User: The target is a phosphatase from Pseudomonadota, possibly a single domain: MLYIVDTSSGRDTDPESDDFGKEGPGDGSVWTLDPATDRLTCLFQSENPQAGNKFDNIIVSPRGGVLLCEDGGGVEDTFGTGERLMGPTPAGETYLFAKSNVQLSATDIRQAGKSAEFVKDGDYRDTEWVGATFDPSGRWLFVNLQTLGITFAITGPWERGLL
The starting design is a 78-residue minibinder: QVLVFIRTFPPGDPINVVMLDSDGEIIGRVEVVFDDDDDDEVEEVDFKKDLEPYDEDDEDMSEEMREAIKELKELLRQ

The two are predicted to dock like this:
Amino acid sequence: MLYIVDTSSGRDTDPESDDFGKEGPGDGSVWTLDPATDRLTCLFQSENPQAGNKFDNIIVSPRGGVLLCEDGGGVEDTFGTGERLMGPTPAGETYLFAKSNVQLSATDIRQAGKSAEFVKDGDYRDTEWVGATFDPSGRWLFVNLQTLGITFAITGPWERGLL
Amino acid sequence: QVLVFIRTFPPGDPINVVMLDSDGEIIGRVEVVFDDDDDDEVEEVDFKKDLEPYDEDDEDMSEEMREAIKELKELLRQ
């Protein structure tokens, strides 16, 4: 089973956008292709940015779970602005796995061991997630915020979740 | 403030989140546990409030986090 992400499918749902209602530059979708049957199935098509915005990377866990990485500039939702790591539910909707809320002061940068020359204080909530992957055992998920040089290593009871 | 928000698991079992710098050094860690009493499937992580400076001799670190960090360090050496 192949998983395909389309970062810009669907209609632009922002009424203030010049592209509002246009096909193409939209919020994104996720598809499967069964190579045995050539059947293409839409797992999820985002109806609005809150449901998912411009997924540009997809990872399948060793347990068959799907993680989607946003690159849409940080969507405002009930938990504020930030790029999200999301996944499809069995019902064909999305769930939020994690959200960046990275806002750095000069103190944060010194504590992290970075010089001010490479990382400045500021709001990085619109920084894309990159390089998401599981280690070979499938117990550690690594995700990166590229601009910051920060990696998160996450482990948990994956078999009881959707990843 | 660095906040990673994680929502994926039934209550009870911890999620271990370790923050690494570009050199692969651990600069922080947090353990996220969803509460059995809480119908809200959403937990927010505030690394500035919950972030402990990493100290491998920290007696207050949970055994689960200690074991997870040991495993992570071994993985990073491979």
């Amino acid at each position: 089973m192949l998983y395909i992400v389309d970062t810009s499918s669907g209609r632009d749902t922002d009424p203030e956008s010049d592209d509002f209602g246009k096909e193409g530059p939209g919020d994104g979708s996720v598809w499967t292709l069964d190579p045995a049957t050539d059947r293409l199935t839409c797992l999820f098509q985002s109806e609005n940015p809150q449901a998912g915005n411009k997924f540009d990377n997809i990872i399948v866990s060793p347990r068959g779970g799907v993680l989607l990485c946003e690159d849409g500039g940080g969507v405002e939702d009930t938990f504020g602005t930030g790029e999200r790591l999301m996944g499809p539910t069995p019902a064909g909707e999305t769930y939020l796995f994690a959200k960046s809320n990275v806002q750095l002061s000069a103190t944060d940068i010194r504590q992290a061991g970075k010089s001010a020359e490479f990382v400045k204080d500021g709001d990085y909530r619109d920084t894309e997630w990159v390089g998401a992957t599981f280690d070979p055992s499938g117990r550690w998920l690594f995700v990166n915020l590229q601009t910051l040089g920060i990696t998160f290593a996450i482990t948990g009871p994956w078999e009881r979740g959707l990843l | 403030q660095v906040l990673v928000f994680i929502r994926t698991f039934p209550p009870g079992d911890p999620i271990n989140v370790v923050m690494l710098d570009s050199d692969g050094e651990i600069i922080g860690r947090v353990e996220v546990v969803f509460d059995d009493d809480d119908d809200d499937e959403v937990e927010e992580v505030d690394f500035k409030k919950d972030l402990e400076p990493y100290d491998e001799d920290d007696e207050d670190m949970s055994e689960e986090m200690r074991e997870a960090i040991k495993e992570l360090k071994e993985l990073l050496r491979q």
How does it sit?

Model: All structures and outcomes here are a model's estimates, not measurements. Below, residues numbered up to 78 are the binder's and higher ones the target's.

The binder's second strand pairs with the target strand spanning Thr151 to Thr155. Phe9 nestles among Phe97, Pro157 and Trp158. A binder helix lays Ala68, Leu72 and Leu75 over the aromatic patch of Trp140 and Phe142, while Glu71 forms a salt bridge with Arg139.

User: What does the first trial, p.Asp13Asn/p.Glu44Asp, do?

Model: Predicted binding is about unchanged, so the starting design stays. Neutral Asn13 still touches Pro157 but loses the salt bridge to Arg160, which seems dispensable. Loop position 44 stays off the target.

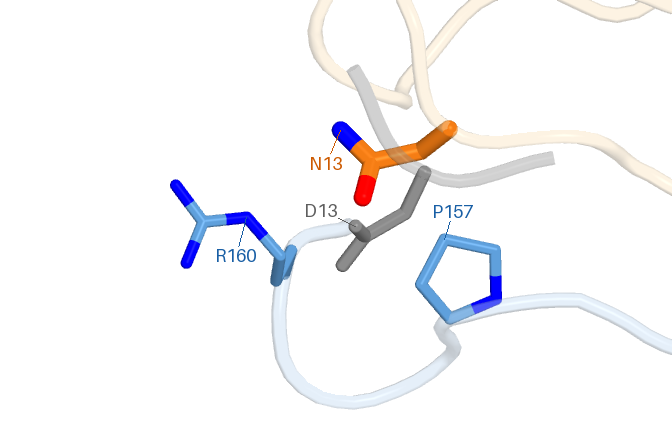
The p.Asp13Asn site with Pro157 and Arg160, showing the old side chain in gray, the new in orange and target residues in blue. Each close-up shows one of several predicted models, with close polar atoms joined by dashes; the discussion ignores those that don't recur across predictions.

User: And p.Phe9Asp/p.Glu44Lys?

Model: It is predicted to bind worse. Asp9 gives up the ring's contacts with Phe97, Pro157 and Trp158, and Lys44 makes no lasting contact. A small, charged side chain probably suits that hydrophobic site poorly.

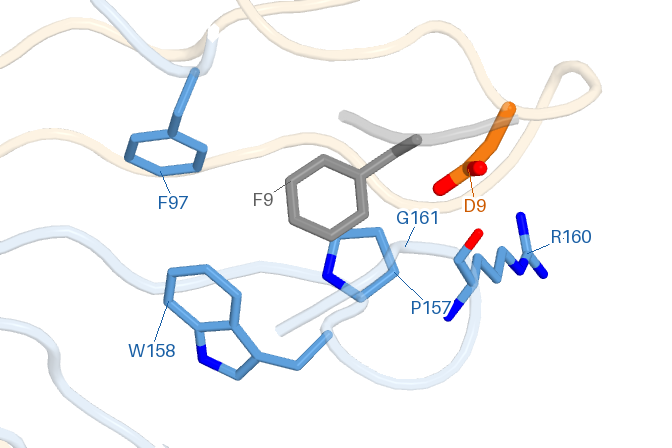
The p.Phe9Asp site with Phe97, Pro157, Trp158, Arg160 and Gly161.

User: How about p.Ile15Val/p.Leu75Ile?

Model: The score hardly moves, and neither is kept. Position 15 only grazes the target either way. Ile75 loses Phe142 but still meets Asp135 and Trp140.

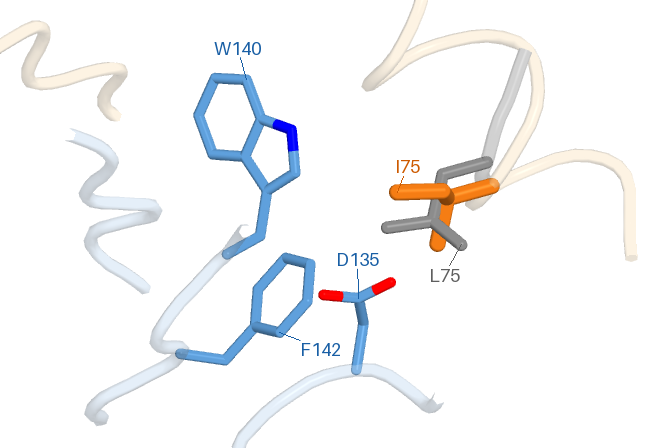
The p.Leu75Ile site with Asp135, Trp140 and Phe142.

User: What about p.Arg7Asn/p.Phe9His?

Model: It ties in silico and is set aside. His9 trades the phenylalanine's contacts for Leu162, while Asn7 brushes Tyr95 to Phe97. Phe9 is evidently replaceable in this combination.

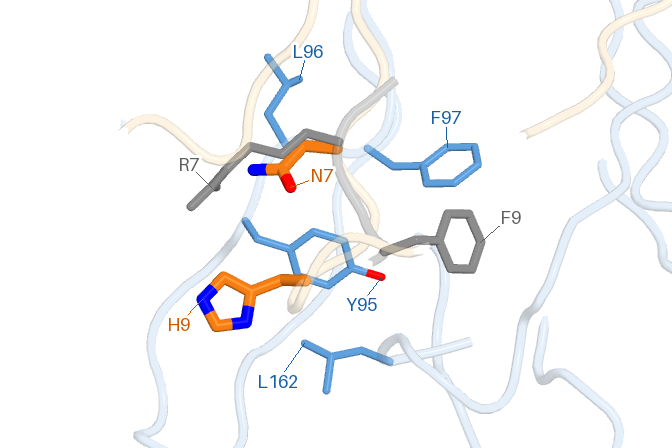
The p.Phe9His and p.Arg7Asn sites with Tyr95, Leu96, Phe97 and Leu162, the old binder overlaid on the new pose.

User: And p.Leu3Ser/p.Gly28Tyr?

Model: This outperforms the start in silico and becomes the best design so far. Leu3 merely skimmed the target, whereas Ser3 hydrogen-bonds to Asn101, including backbone to backbone. Phe5 also gains Lys99, suggesting the first strand settles against the target. Tyr28 has no stable contact here, though its contribution cannot be separated.

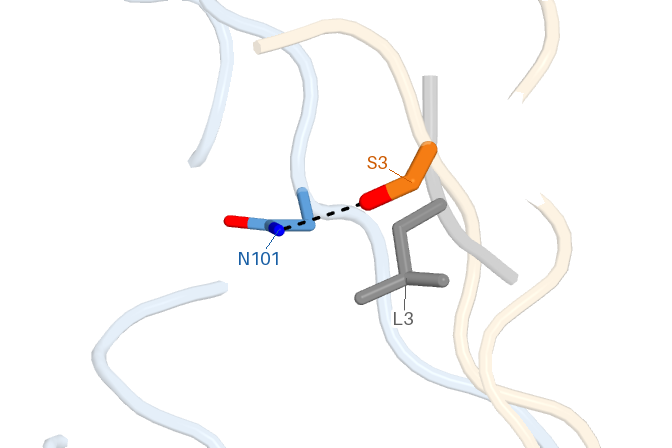
The p.Leu3Ser site with Asn101.

User: What follows from p.Phe5Ile/p.Arg7Gln/p.Asn16Phe?

Model: It is superior by the score, and all three substitutions carry forward. Ile5 and Gln7 preserve backbone pairing with Lys99 and Phe97, though Gln7 loses a hydrogen bond to Leu96. Phe16 adds packing against Thr155, and Gln1 gains a hydrogen bond to Asp108. No single substitution can be credited.

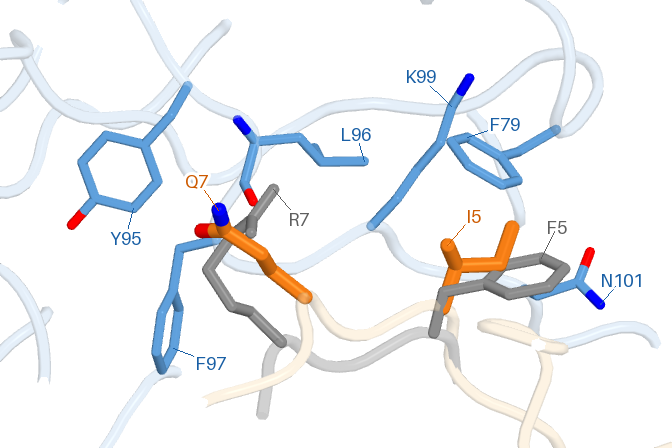
The p.Phe5Ile and p.Arg7Gln sites with Phe79, Tyr95, Leu96, Phe97, Lys99 and Asn101.

User: And p.Ser3Thr/p.Phe16Trp/p.Leu51Met/p.Glu71Gln?

Model: By the model, it is less likely to bind than the best design so far. Thr3 loses the hydrogen bonds to Asn101. Gln71 reduces the Arg139 salt bridge to a hydrogen bond and loses its bond to Trp140. Either loss could matter. Trp16 keeps Thr155, and Met51 drifts from a faint contact with Phe152.

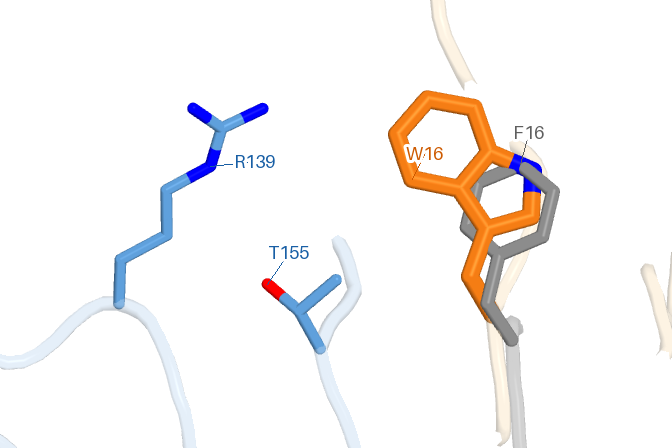
The p.Phe16Trp site with Arg139 and Thr155.

User: How does p.Val4Leu/p.Ser22Glu fare?

Model: Predicted binding stays level, so neither is adopted. The longer Leu4 reaches Ala98, Trp129 and Phe152, and Glu22 forms a salt bridge with Lys114. Ile5 and Gln7 lose packing, perhaps offsetting those gains.

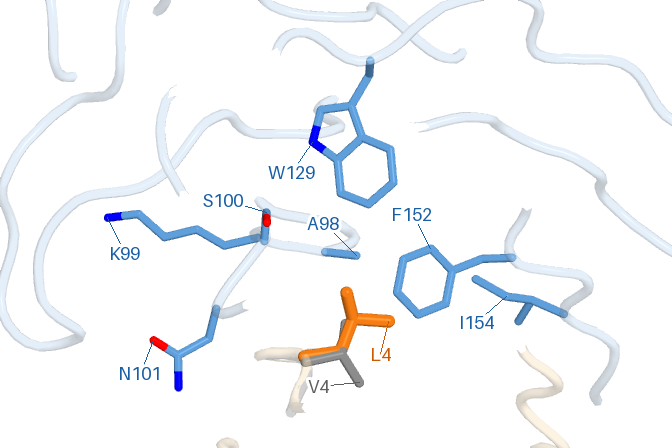
The p.Val4Leu site with Ala98, Lys99, Ser100, Asn101, Trp129, Phe152 and Ile154.

User: And p.Val4Thr/p.Leu72Met?

Model: That pair underperforms in silico. Polar Thr4 only skims the target, while neighbouring Ile5 loses packing against Lys99 and Asn101. Met72 retains Trp140, Phe142 and Ala153, so any cost there is not apparent from its contacts.

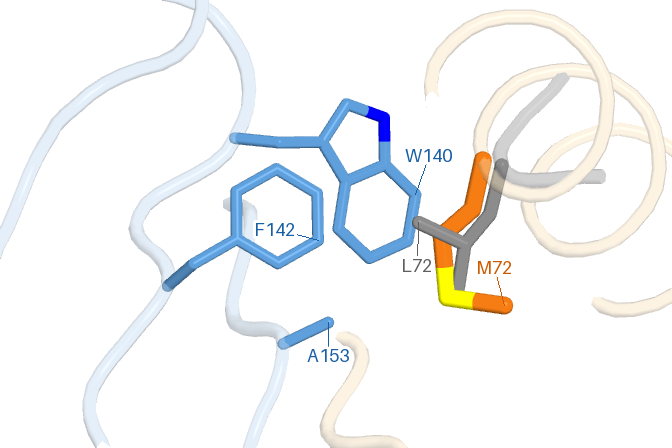
The p.Leu72Met site with Trp140, Phe142 and Ala153.

User: What about p.Val4Trp/p.Met19Leu/p.Leu76Trp?

Model: It is predicted to bind far worse. Trp4 reaches Ala98, Phe152 and Ile154, Trp76 adds Thr151 to Phe142, and Leu19 keeps Ile150 and Phe152. Yet Ile5 loses Asn101 and Pro53 loses Gln111. The bulky rings may disturb the surrounding fit.

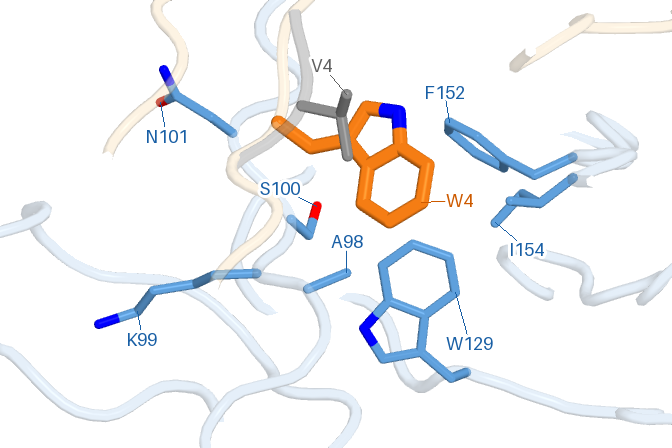
The p.Val4Trp site with Ala98, Lys99, Ser100, Asn101, Trp129, Phe152 and Ile154.

User: And p.Pro11Ala/p.Phe16Gln?

Model: The model finds it about as likely to bind, and neither is retained. Ala11 keeps the backbone bond to Arg160, and Gln16 both contacts with Thr155. Position 16 apparently needs no aromatic ring.

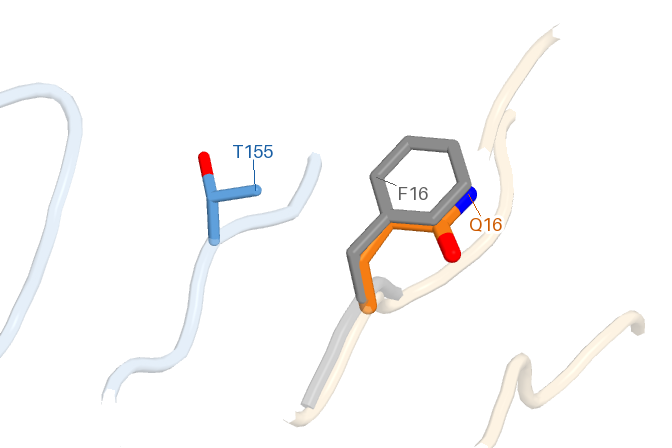
The p.Phe16Gln site with Thr155.

User: What does p.Val18Ile/p.Leu20Arg/p.Ile27Met do?

Model: It is far inferior by the score. Ile18 and Met27 keep their partners, but Arg20 loses packing against Thr151, retaining only the backbone bond. A charge replacing a hydrophobic group on this paired strand may be costly, though that is not isolated.

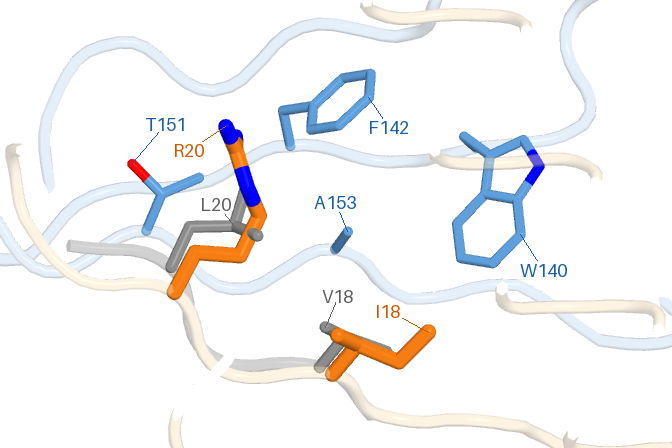
The p.Val18Ile and p.Leu20Arg sites with Trp140, Phe142, Thr151 and Ala153.

User: And p.Gln1Gly/p.Val4Leu/p.Ile27Val/p.Asp39Arg?

Model: This is predicted to bind better and becomes the best design so far. Gly1 holds Gln103 and Asp108 through its backbone, needing no side chain. Leu4 meets Ala98, Val27 keeps Ala112, and Arg39 stays off the target. Leu51 also gains Phe152. Leu4 brought no net gain alongside Glu22, so credit stays with the combination.

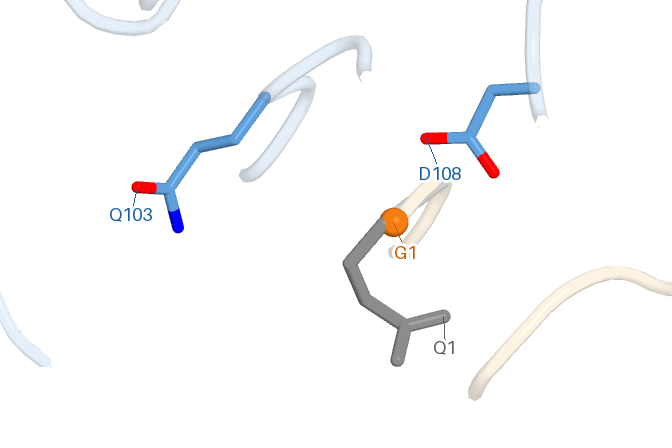
The p.Gln1Gly site with Gln103 and Asp108.

User: How about p.Gly1Leu/p.Pro14Met/p.Glu44Phe?

Model: In silico, it underperforms. Leu1 keeps the same backbone bonds, Met14 remains marginal, and Phe44 gains Tyr95 and Leu162. However, Phe9 loses Phe97 and Pro157, so the altered loops may unsettle it.

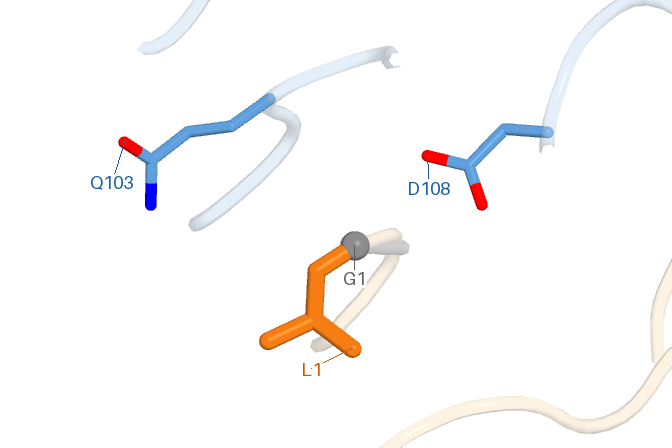
The p.Gly1Leu site with Gln103 and Asp108.

User: And p.Ile5Phe/p.Val17Tyr/p.Asp21Phe/p.Ala68Ile?

Model: It is inferior by the score. Phe21 exchanges the Lys114 salt bridge for packing against Ala112, Val119 and Ile150, although Asp23 takes up that bridge. Tyr17 keeps Ile154 and Ile68 adds Thr155. Phe5 loses packing against Lys99, and its neighbours lose contacts too, suggesting the added bulk compromises the first strand's fit.

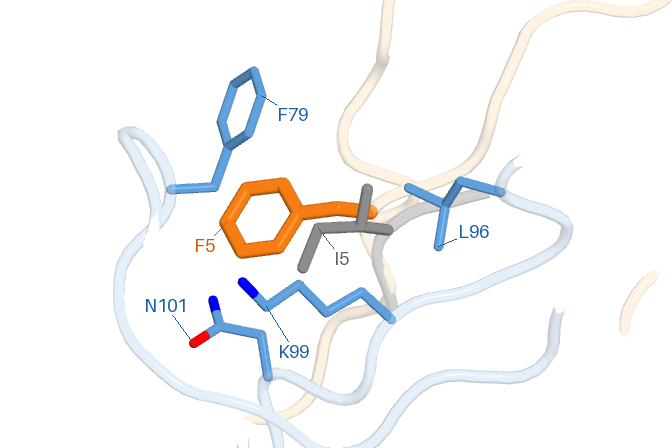
The p.Ile5Phe site with Phe79, Leu96, Lys99 and Asn101.

User: What about p.Gly1Tyr/p.Val18Ala/p.Tyr28Asp/p.Lys48Val?

Model: The model makes it far less likely to bind. Tyr1 adds a hydrogen bond to Gln103, but Ala18 no longer reaches Trp140 and Val48 leaves Phe79. Asp28 loses the contacts Tyr28 has by now made with Asp108 and Ala112. These combined losses plausibly explain the drop.

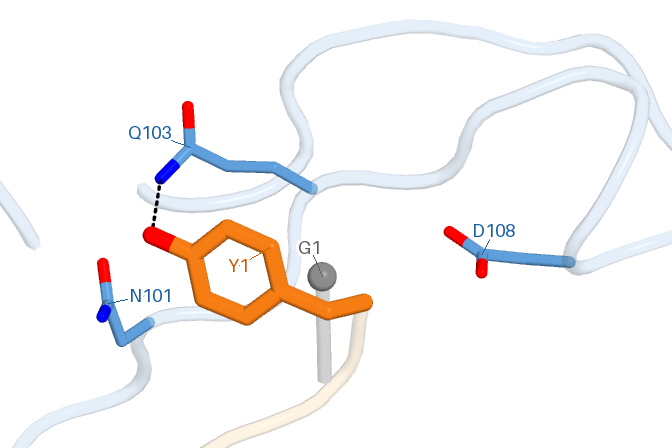
The p.Gly1Tyr site with Asn101, Gln103 and Asp108.

User: And p.Val2Met/p.Asp13Pro/p.Asp21Arg/p.Asp46Gln?

Model: Predicted binding is worse. Met2 moves from Asp108 to Val102, Ile150 and Phe152, Pro13 rests against Pro157, and Gln46 keeps Phe79 and Leu96. Arg21 hydrogen-bonds to Ala112 and Ser115 but, being positive, cannot bridge to Lys114. Gln7 also loses backbone pairing with Phe97. Either loss may contribute.

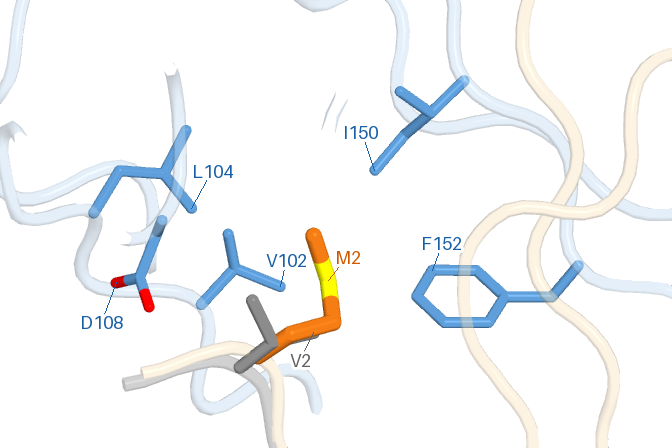
The p.Val2Met site with Val102, Leu104, Asp108, Ile150 and Phe152.

User: What happens with p.Asp21Glu/p.Ser22Ala/p.Pro53Ala/p.Leu72Val?

Model: It underperforms by a wide margin in silico. The old residues touch Lys114, Gly149, Gln111 and the Trp140 patch, respectively. The model cannot place this variant reliably, so contacts cannot explain the result.

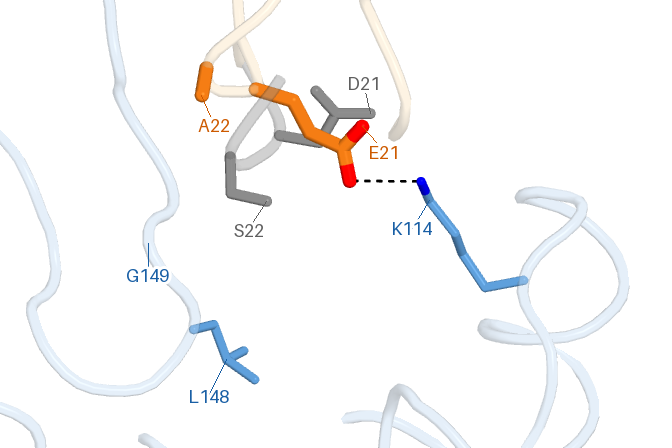
The p.Asp21Glu and p.Ser22Ala sites with Lys114, Leu148 and Gly149.

User: Which design comes out best overall?

Model: The one completed by p.Gln1Gly/p.Val4Leu/p.Ile27Val/p.Asp39Arg, which also carries p.Leu3Ser/p.Gly28Tyr and p.Phe5Ile/p.Arg7Gln/p.Asn16Phe. It is predicted to bind far better than the start, with a confidently modelled interface: GVSLIIQTFPPGDPIFVVMLDSDGEIVYRVEVVFDDDDRDEVEEVDFKKDLEPYDEDDEDMSEEMREAIKELKELLRQ

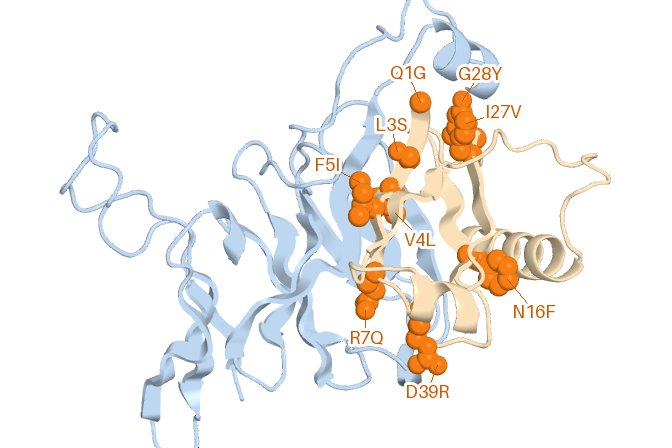
The whole final complex, with the target pale blue, the binder pale orange and side chains differing from the start as orange spheres.

User: What does this target want from a binder?

Model: The predictions favor two paired strands: binder positions 1 to 7 along target Gln103 to Phe97, and 16 to 20 along Thr155 to Thr151. On the first, they favor serine at 3 for hydrogen bonds to Asn101 and medium aliphatic side chains at 4 and 5. On the second, they favor Val18, Met19 and Leu20, while 16 tolerates a polar residue.

Around these, the favored design has Phe9 among Phe97, Pro157 and Trp158, Tyr28 against Ala112, and leucines at 72, 75 and 76 over the Trp140 and Phe142 patch. Asp21 and Glu71 complement Lys114 and Arg139.

Since substitutions came in groups, the cautions are tentative: avoid charge at 9 or 20, tryptophan at 4 or 76, and replacing Val18, Asp21 or Leu72. Extra contacts bring no predicted benefit here when the first strand loses its own.